Side-chain changes in a minibinder against BRCC36

The starting design is a 68-residue minibinder that lays the edge of its β-sheet against the first strand of its target, the Lys-63-specific deubiquitinase BRCC36 from Schistocephalus solidus. All structures and outcomes here are model predictions rather than experimental measurements.

Target: MERSVIVTPEAYQIMLTHAFTHEREEIGGVLVGYNEAHETSVITVIPLQRTSQLSDRVNISEVELAGCIDKCEEISKDMKSPVSVVGWYHSHPHITPFPSHVDLQTQLNFQSMDQNFIGLIFSTFIHQADSPVSYLHVIYCPCDLFAFSAQFKN

Starting design: MQRPIPFDEVLRYASPSLRRTLERRRRTSDVEAFVQDLGGGFAEFQVLFHDRERGELVLHIFAARLLR

The two are predicted to dock like this:
């Protein structure tokens, strides 16, 4: 199964800027755009505030998600084109962009509700703060046949 | 657990049409690629392009049988 994800320069820059606002704590938000049969387009993002996070980890509450859905309706009207929540992003300050066990569980839970849901992880503060290279990782469990086949053949 | 993999190695697993798309994007983008073992002789490949001119980010995700 093949899929592509296209992130606009504006969405990418917002996420990157947001990821550099906190060196010691994870930040996060939601991806806004639309899905097609084999492609996800990320048009913009909704950054979330760190007002109730446990320790240095990010978690998106049901209340926050509902608020993002409402905001997508406003964005859709402004753009005169329907957009929705298509994924989430968060940062890994001082560590690699690879998902933790908790990140993988969170992603699988999202994908049980939306098979095409995309996770993005930004690794920040790995090289000097003014480095032009940012580290990005995409969390996506390929749906269906390949992942299910591995589980069932075992 | 995903691991970095050379872009040229990923091309060996891509279908002919996907390979043409990946090679075209490589010309205009900085590229990173990753592989994750799915078990059963299958792997997931991710190829991440950061377009130098337009600034967009493009990810291609596909699964294939591992070559020996």
């Amino acid at each position: 199964m093949e899929r592509s994800v296209i992130v606009t320069p504006e969405a990418y820059q917002i996420m990157l800027t947001h990821a550099f606002t906190h060196e010691r704590e994870e930040i996060g938000g939601v991806l806004v755009g639309y899905n097609e049969a084999h492609e996800t387009s990320v048009i913009t993002v909704i950054p979330l505030q760190r007002t109730s996070q446990l320790s240095d980890r990010v978690n998106i509450s049901e209340v926050e998600l509902a608020g993002c859905i409402d905001k997508c309706e406003e964005i859709s009207k402004d753009m005169k084109s329907p957009v929705s929540v298509v994924g989430w992003y968060h940062s890994h300050p001082h560590i690699t962009p690879f998902p933790s066990h908790v990140d993988l569980q969170t992603q699988l839970n999202f994908q049980s509700m939306d098979q095409n849901f995309i996770g993005l992880i930004f690794s920040t503060f790995i090289h000097q703060a003014d480095s032009p290279v940012s580290y990005l990782h995409v969390i996506y469990c390929p749906c269906d046949l390949f992942a299910f086949s591995a589980q069932f053949k075992n | 657990m995903q691991r970095p993999i050379p872009f040229d190695e990923v091309l060996r697993y891509a279908s002919p049409s996907l390979r043409r798309t990946l090679e075209r994007r490589r010309r205009t983008s900085d590229v990173e690629a990753f592989v994750q073992d799915l078990g059963g002789g299958f792997a997931e490949f991710q190829v991440l392009f950061h377009d130098r001119e337009r600034g967009e980010l493009v990810l291609h995700i596909f699964a294939a049988r591992l070559l020996r």

On binder strand 3, Leu57, Leu59 and Ile61 form backbone hydrogen bonds with target Val7, Val5 and Arg3. From strand 2, Gln46, Leu48 and His50 reach target Val138, Leu136 and Tyr12. Each mutant is made from, and compared with, the best design so far, called the template. Residues belong to the binder unless assigned to the target.

Mutant 1. E56V with L59F is strongly disfavored by the calculation. In the template, Glu56 rests on target Pro9, while Leu59 pairs with target Val5 and packs against Val5 and Val138. The mutant has no reliable pose. A phenyl ring may crowd the paired strands, though the two changes cannot be separated.

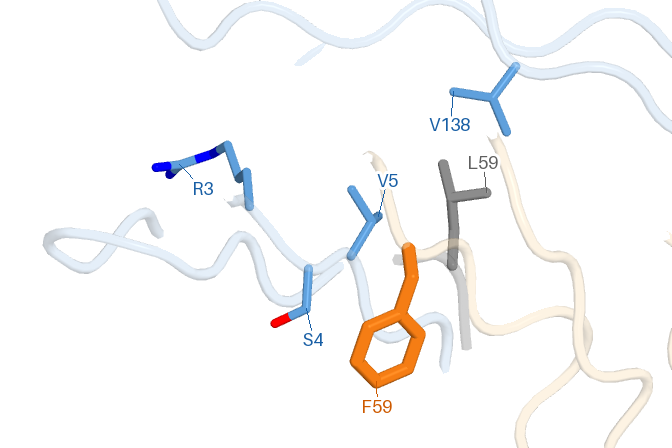
L59F overlaid on the template pose near target Val5 and Val138, with the old side chain gray, the new one orange and target residues blue. Here and below, any dashes link polar atoms that lie close in one sampled model; the discussion ignores those that don't recur across predictions.

Mutant 2. L18F with L48Q is predicted to bind more weakly. Phe18, in helix 2, touches target Glu2 as leucine did. On strand 2, Gln48 trades packing against target Leu136 for a hydrogen bond to its backbone, plausibly a poor exchange for nonpolar contact.

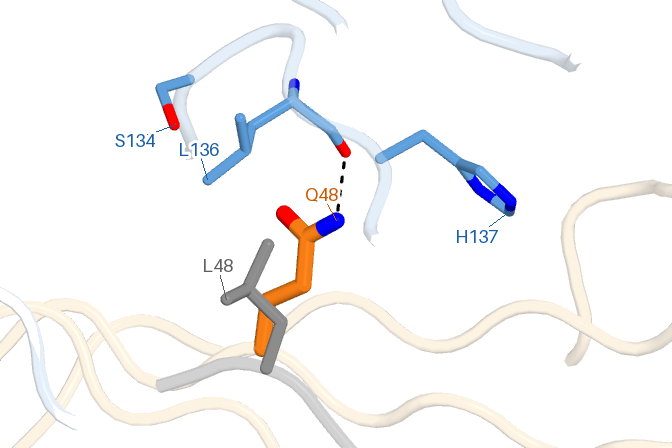
L48Q beside target Ser134, Leu136 and His137.

Mutant 3. L18H with E32F is predicted to bind much more weakly. His18 adds a hydrogen bond to target Glu2, but Phe32, on strand 1, loses glutamate's faint contact with target Ser134 through Leu136. The pose shifts and His50 leaves target Tyr12, which may contribute to the decline.

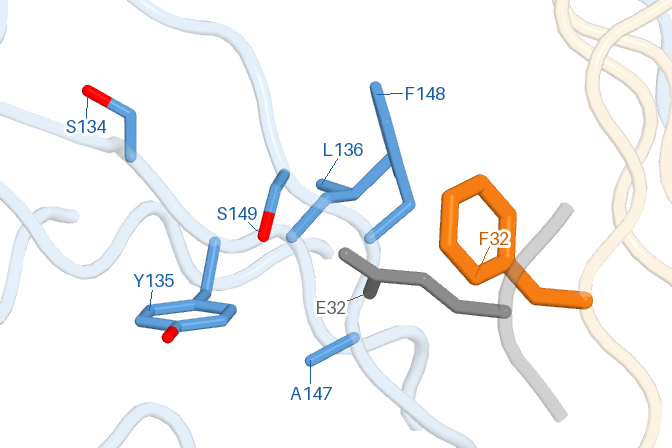
E32F near target Ser134, Tyr135 and Leu136.

Mutant 4. The calculation strongly disfavors E44N, L59R and I61L together, and no dependable pose emerges. Glu44 had touched target Pro142, and Ile61 target Tyr140. Arg59 brings charge to a site between target Val5 and Val138, a likely but unisolated cause.

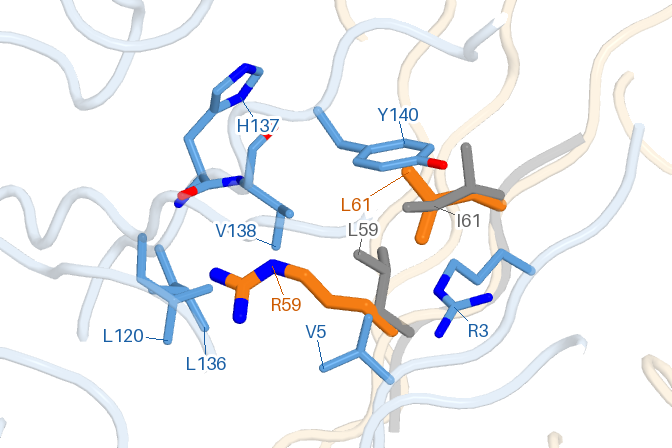
I61L and L59R overlaid on the template pose near target Val5, Val138 and Tyr140.

Mutant 5. E44R with A63D is favored by the calculation and becomes the template. The pose shifts: position 44 moves from target Pro142 to target Met1, and Asp63 forms a backbone hydrogen bond with that methionine, which alanine only grazed. Ile61 also gains contact with it, while Leu18 slips from target Glu2. The longer strand pairing may explain the gain.

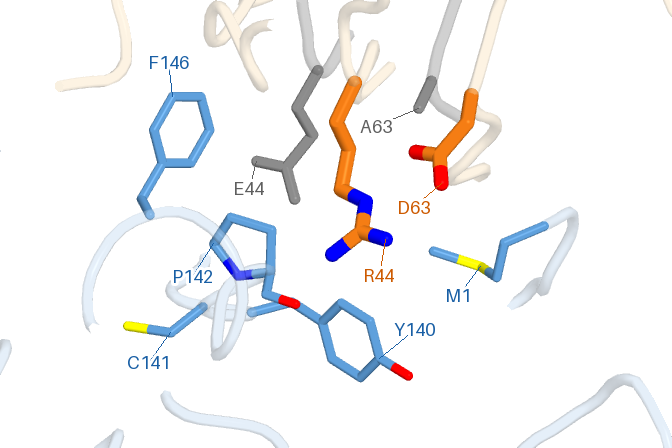
E44R and A63D around target Met1, Tyr140 and Pro142.

Mutant 6. Combining L38Y, R44F and D63A gives weaker predicted binding. Tyr38 reaches target Pro142 and Leu145, where leucine had no steady contact, and Phe44 touches target Met1 and Pro142. Ala63 keeps the backbone bond, so that bond does not require aspartate. Ile61 loses target Met1 as the pose shifts, perhaps offsetting the new packing.

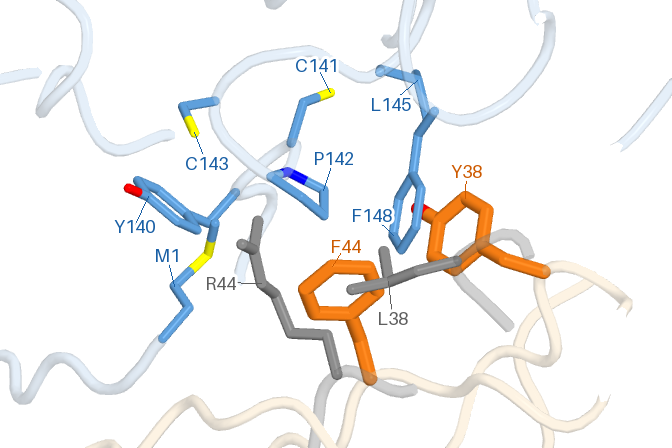
R44F and L38Y near target Met1, Pro142 and Leu145.

Mutant 7. L38I, G39Q and R54F are together strongly disfavored by the calculation, leaving no trustworthy pose. Leu38 and Gly39 had no steady target contact, and loop residue Arg54 only brushed target Pro9, so lost contacts do not explain the result. Replacing glycine might strain the binder's own fold.

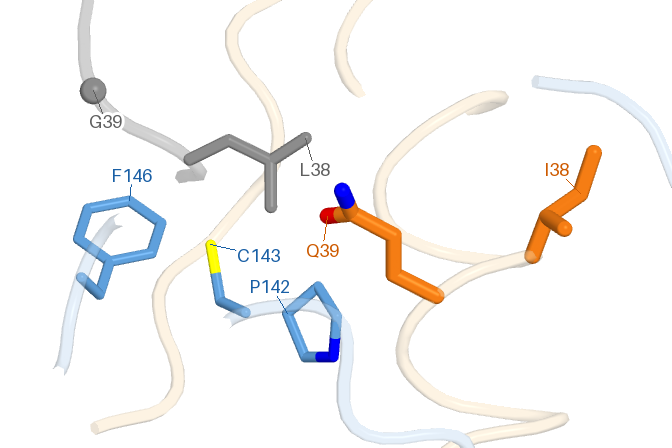
L38I and G39Q overlaid on the template pose near target Pro142 and Phe146.

Mutant 8. L18K with H60S leaves predicted binding about the same. Lys18 turns a marginal contact with target Glu2 into a salt bridge, and Ser60 remains as loosely engaged with target Arg3 and Ser4 as histidine was. In the shifted pose, Arg44 also pairs with target Asp144. Water may compete for these charges. The template stays.

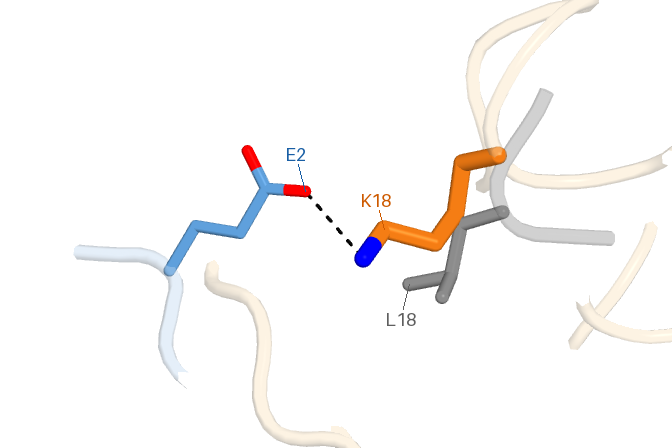
L18K beside target Glu2.

Mutant 9. D37N with F62Y is neither favored nor disfavored by the calculation. Position 37 stays off the target, and Tyr62 lies against target Glu2 just as phenylalanine did, its hydroxyl adding no evident contact.

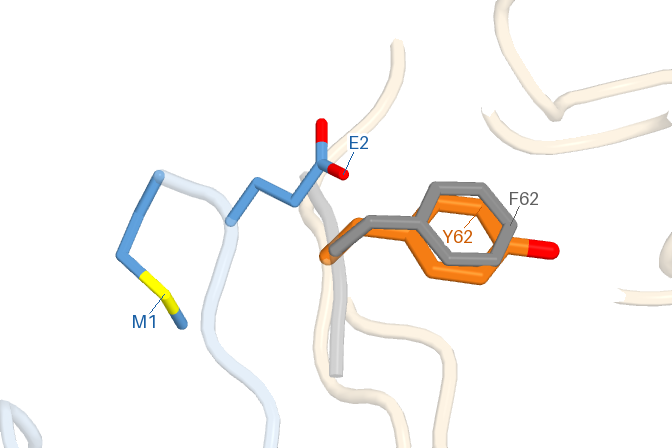
F62Y beside target Met1 and Glu2.

Mutant 10. The mutant carrying Q2I, L38R and F62E is predicted to bind more weakly. Ile2 packs against target Phe98 and Pro99, where glutamine had little contact, and Arg38 finds no partner. Glu62 gives up the ring's packing on target Glu2 and brings like charges together, a possible penalty. Arg44 also loses target Met1.

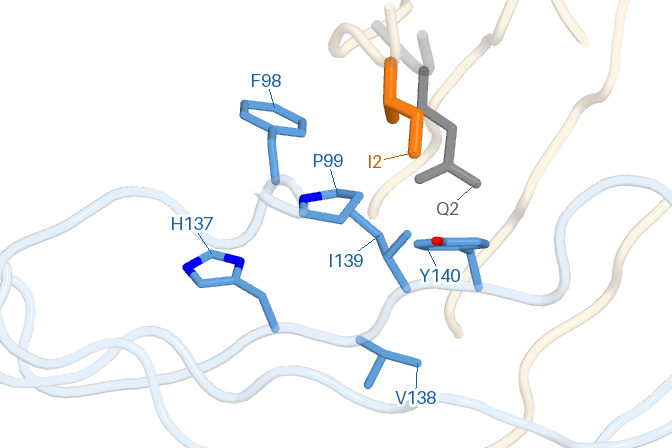
Q2I near target Phe98 and Pro99.

Mutant 11. L38F with R44L makes little difference to the calculation. Phe38 gains target Leu145, Phe146 and Ser149, while Leu44 only skims the target Met1 that arginine packed against. Gain and loss may cancel, and neither change is kept.

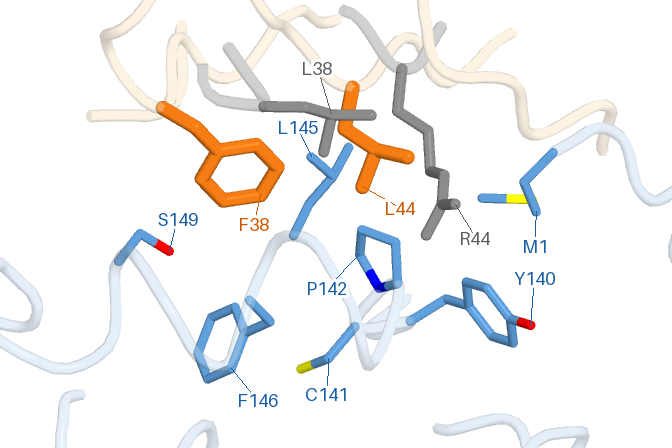
R44L and L38F near target Met1, Leu145, Phe146 and Ser149.

Mutant 12. Q2A, E32Q and Q46A together are predicted to bind more tightly, and all are carried forward. The old side chains made little or no contact. In the shifted pose, Ala2 packs on target Phe146 and pairs with the Ala147 backbone. Gln32 touches target Ala150 and hydrogen-bonds to the Gln151 backbone, while Ala46 meets target Phe146 and Phe148. Phe34 also gains target Phe148. Smaller side chains plausibly make room for the target's C-terminal strand, though no single change can be credited.

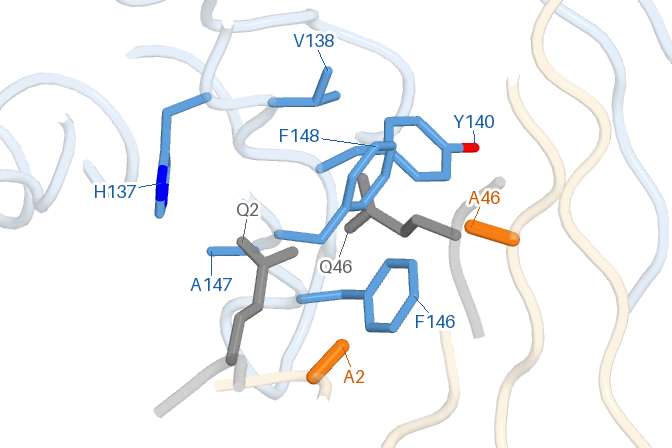
Q2A and Q46A near target Phe146, Ala147 and Phe148.

Mutant 13. With F34Y and L48I, predicted binding is essentially unchanged. Tyr34 keeps phenylalanine's contacts with target Phe148 through Ala150 and adds a hydrogen bond to the Ser149 backbone. Ile48, like leucine, meets target Phe148 and Phe152. Preserved packing probably accounts for the tolerance.

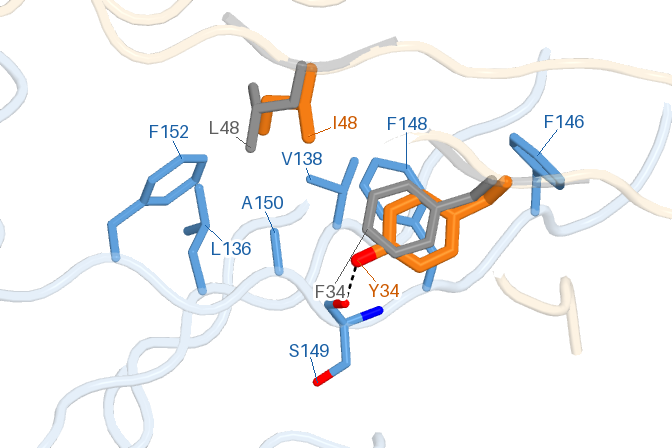
F34Y and L48I near target Phe148, Ser149, Ala150 and Phe152.

Mutant 14. A2M with L38I comes out level with the template. Met2 retains the backbone bond to target Ala147 and extends its packing to target Phe148, but Gln36 and Ala46 lose target Phe146. Position 2 therefore need not be small. Ile38 stays off the target, and its tolerance here points toward the other changes in mutant 7.

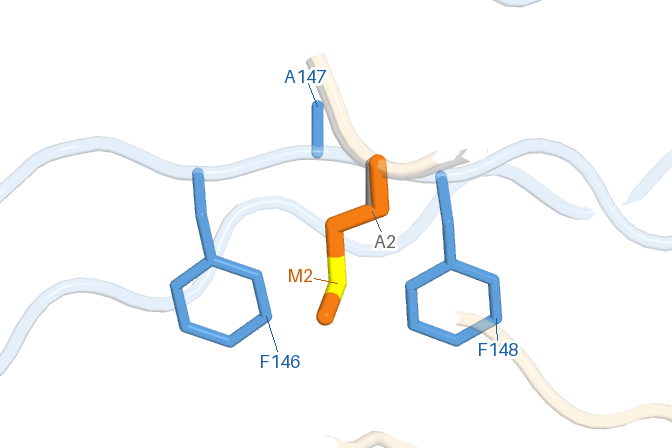
A2M beside target Phe146, Ala147 and Phe148.

Mutant 15. F34W, E56R and L59E together give much weaker predicted binding. Trp34 loses target Ala150, while Arg56 keeps target Pro9 and adds Ile6. Glu59 retains its backbone bond but no longer packs against target Val5 and Phe148, and Ala2 loses its pairing with target Ala147. Charge at this nonpolar site may loosen the target's C-terminal strand.

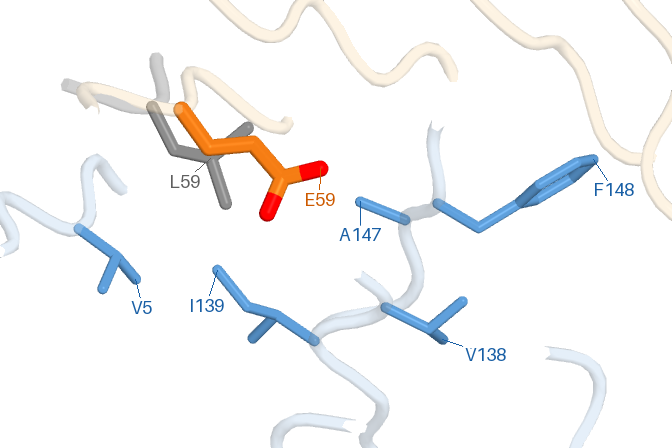
L59E near target Val5, Val138 and Phe148.

Mutant 16. The calculation is indifferent to L18Q with E56A. Gln18 hydrogen-bonds to target Glu2, which leucine scarcely reached, and Ala56 keeps the contact with target Pro9. Glutamate thus seems dispensable at 56, adding to the suspicion on position 59 in mutants 1 and 15.

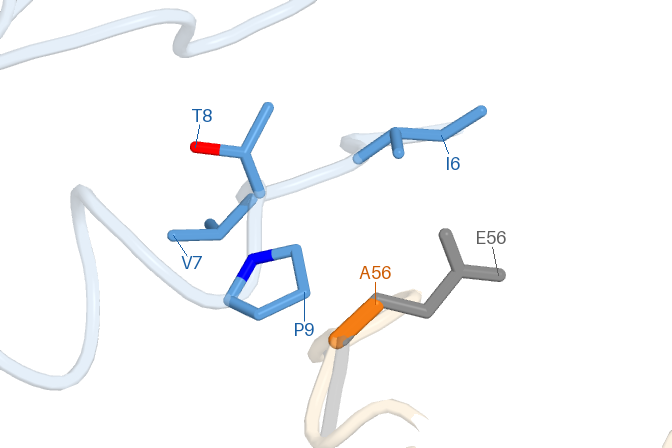
E56A near target Ile6 through Pro9.

The best design overall is mutant 12, which carries Q2A, E32Q, E44R, Q46A and A63D. It has a confidently modelled interface and is predicted to bind much more tightly than the start.

Final design: MARPIPFDEVLRYASPSLRRTLERRRRTSDVQAFVQDLGGGFARFAVLFHDRERGELVLHIFDARLLR

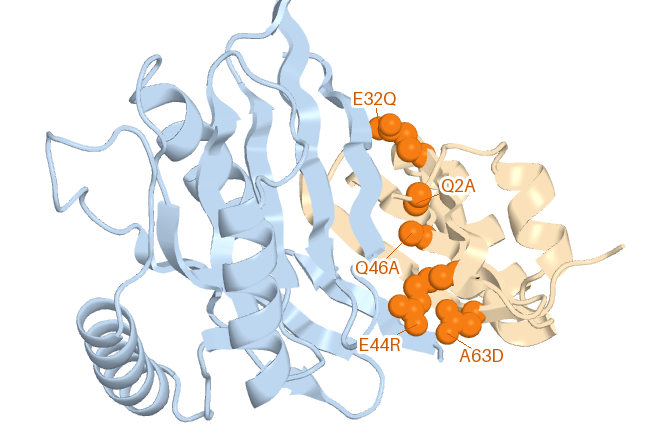
The final complex, with the target pale blue, the binder pale orange and side chains that differ from the start as orange spheres.

The predictions favor a binder that holds two target strands. Along the first, positions 57, 59, 61 and 63 pair their backbones with target Val7, Val5, Arg3 and Met1, with aliphatic side chains at 57, 59 and 61 and an aromatic ring at 62. The second, target Phe146 through Phe152, is met by backbone pairing at 2, a neutral amide at 32, phenylalanine or tyrosine at 34, alanine at 46, and leucine or isoleucine at 48.

Extra polar bonds from 18 and extra packing from 38 bring no predicted gain. Replacing Leu59 with an aromatic or charged residue is the clearest thing to avoid. Gln48, Phe32, Glu62 and loss of Gly39 also merit caution, although each of these, like every change at 59, appears only alongside other changes.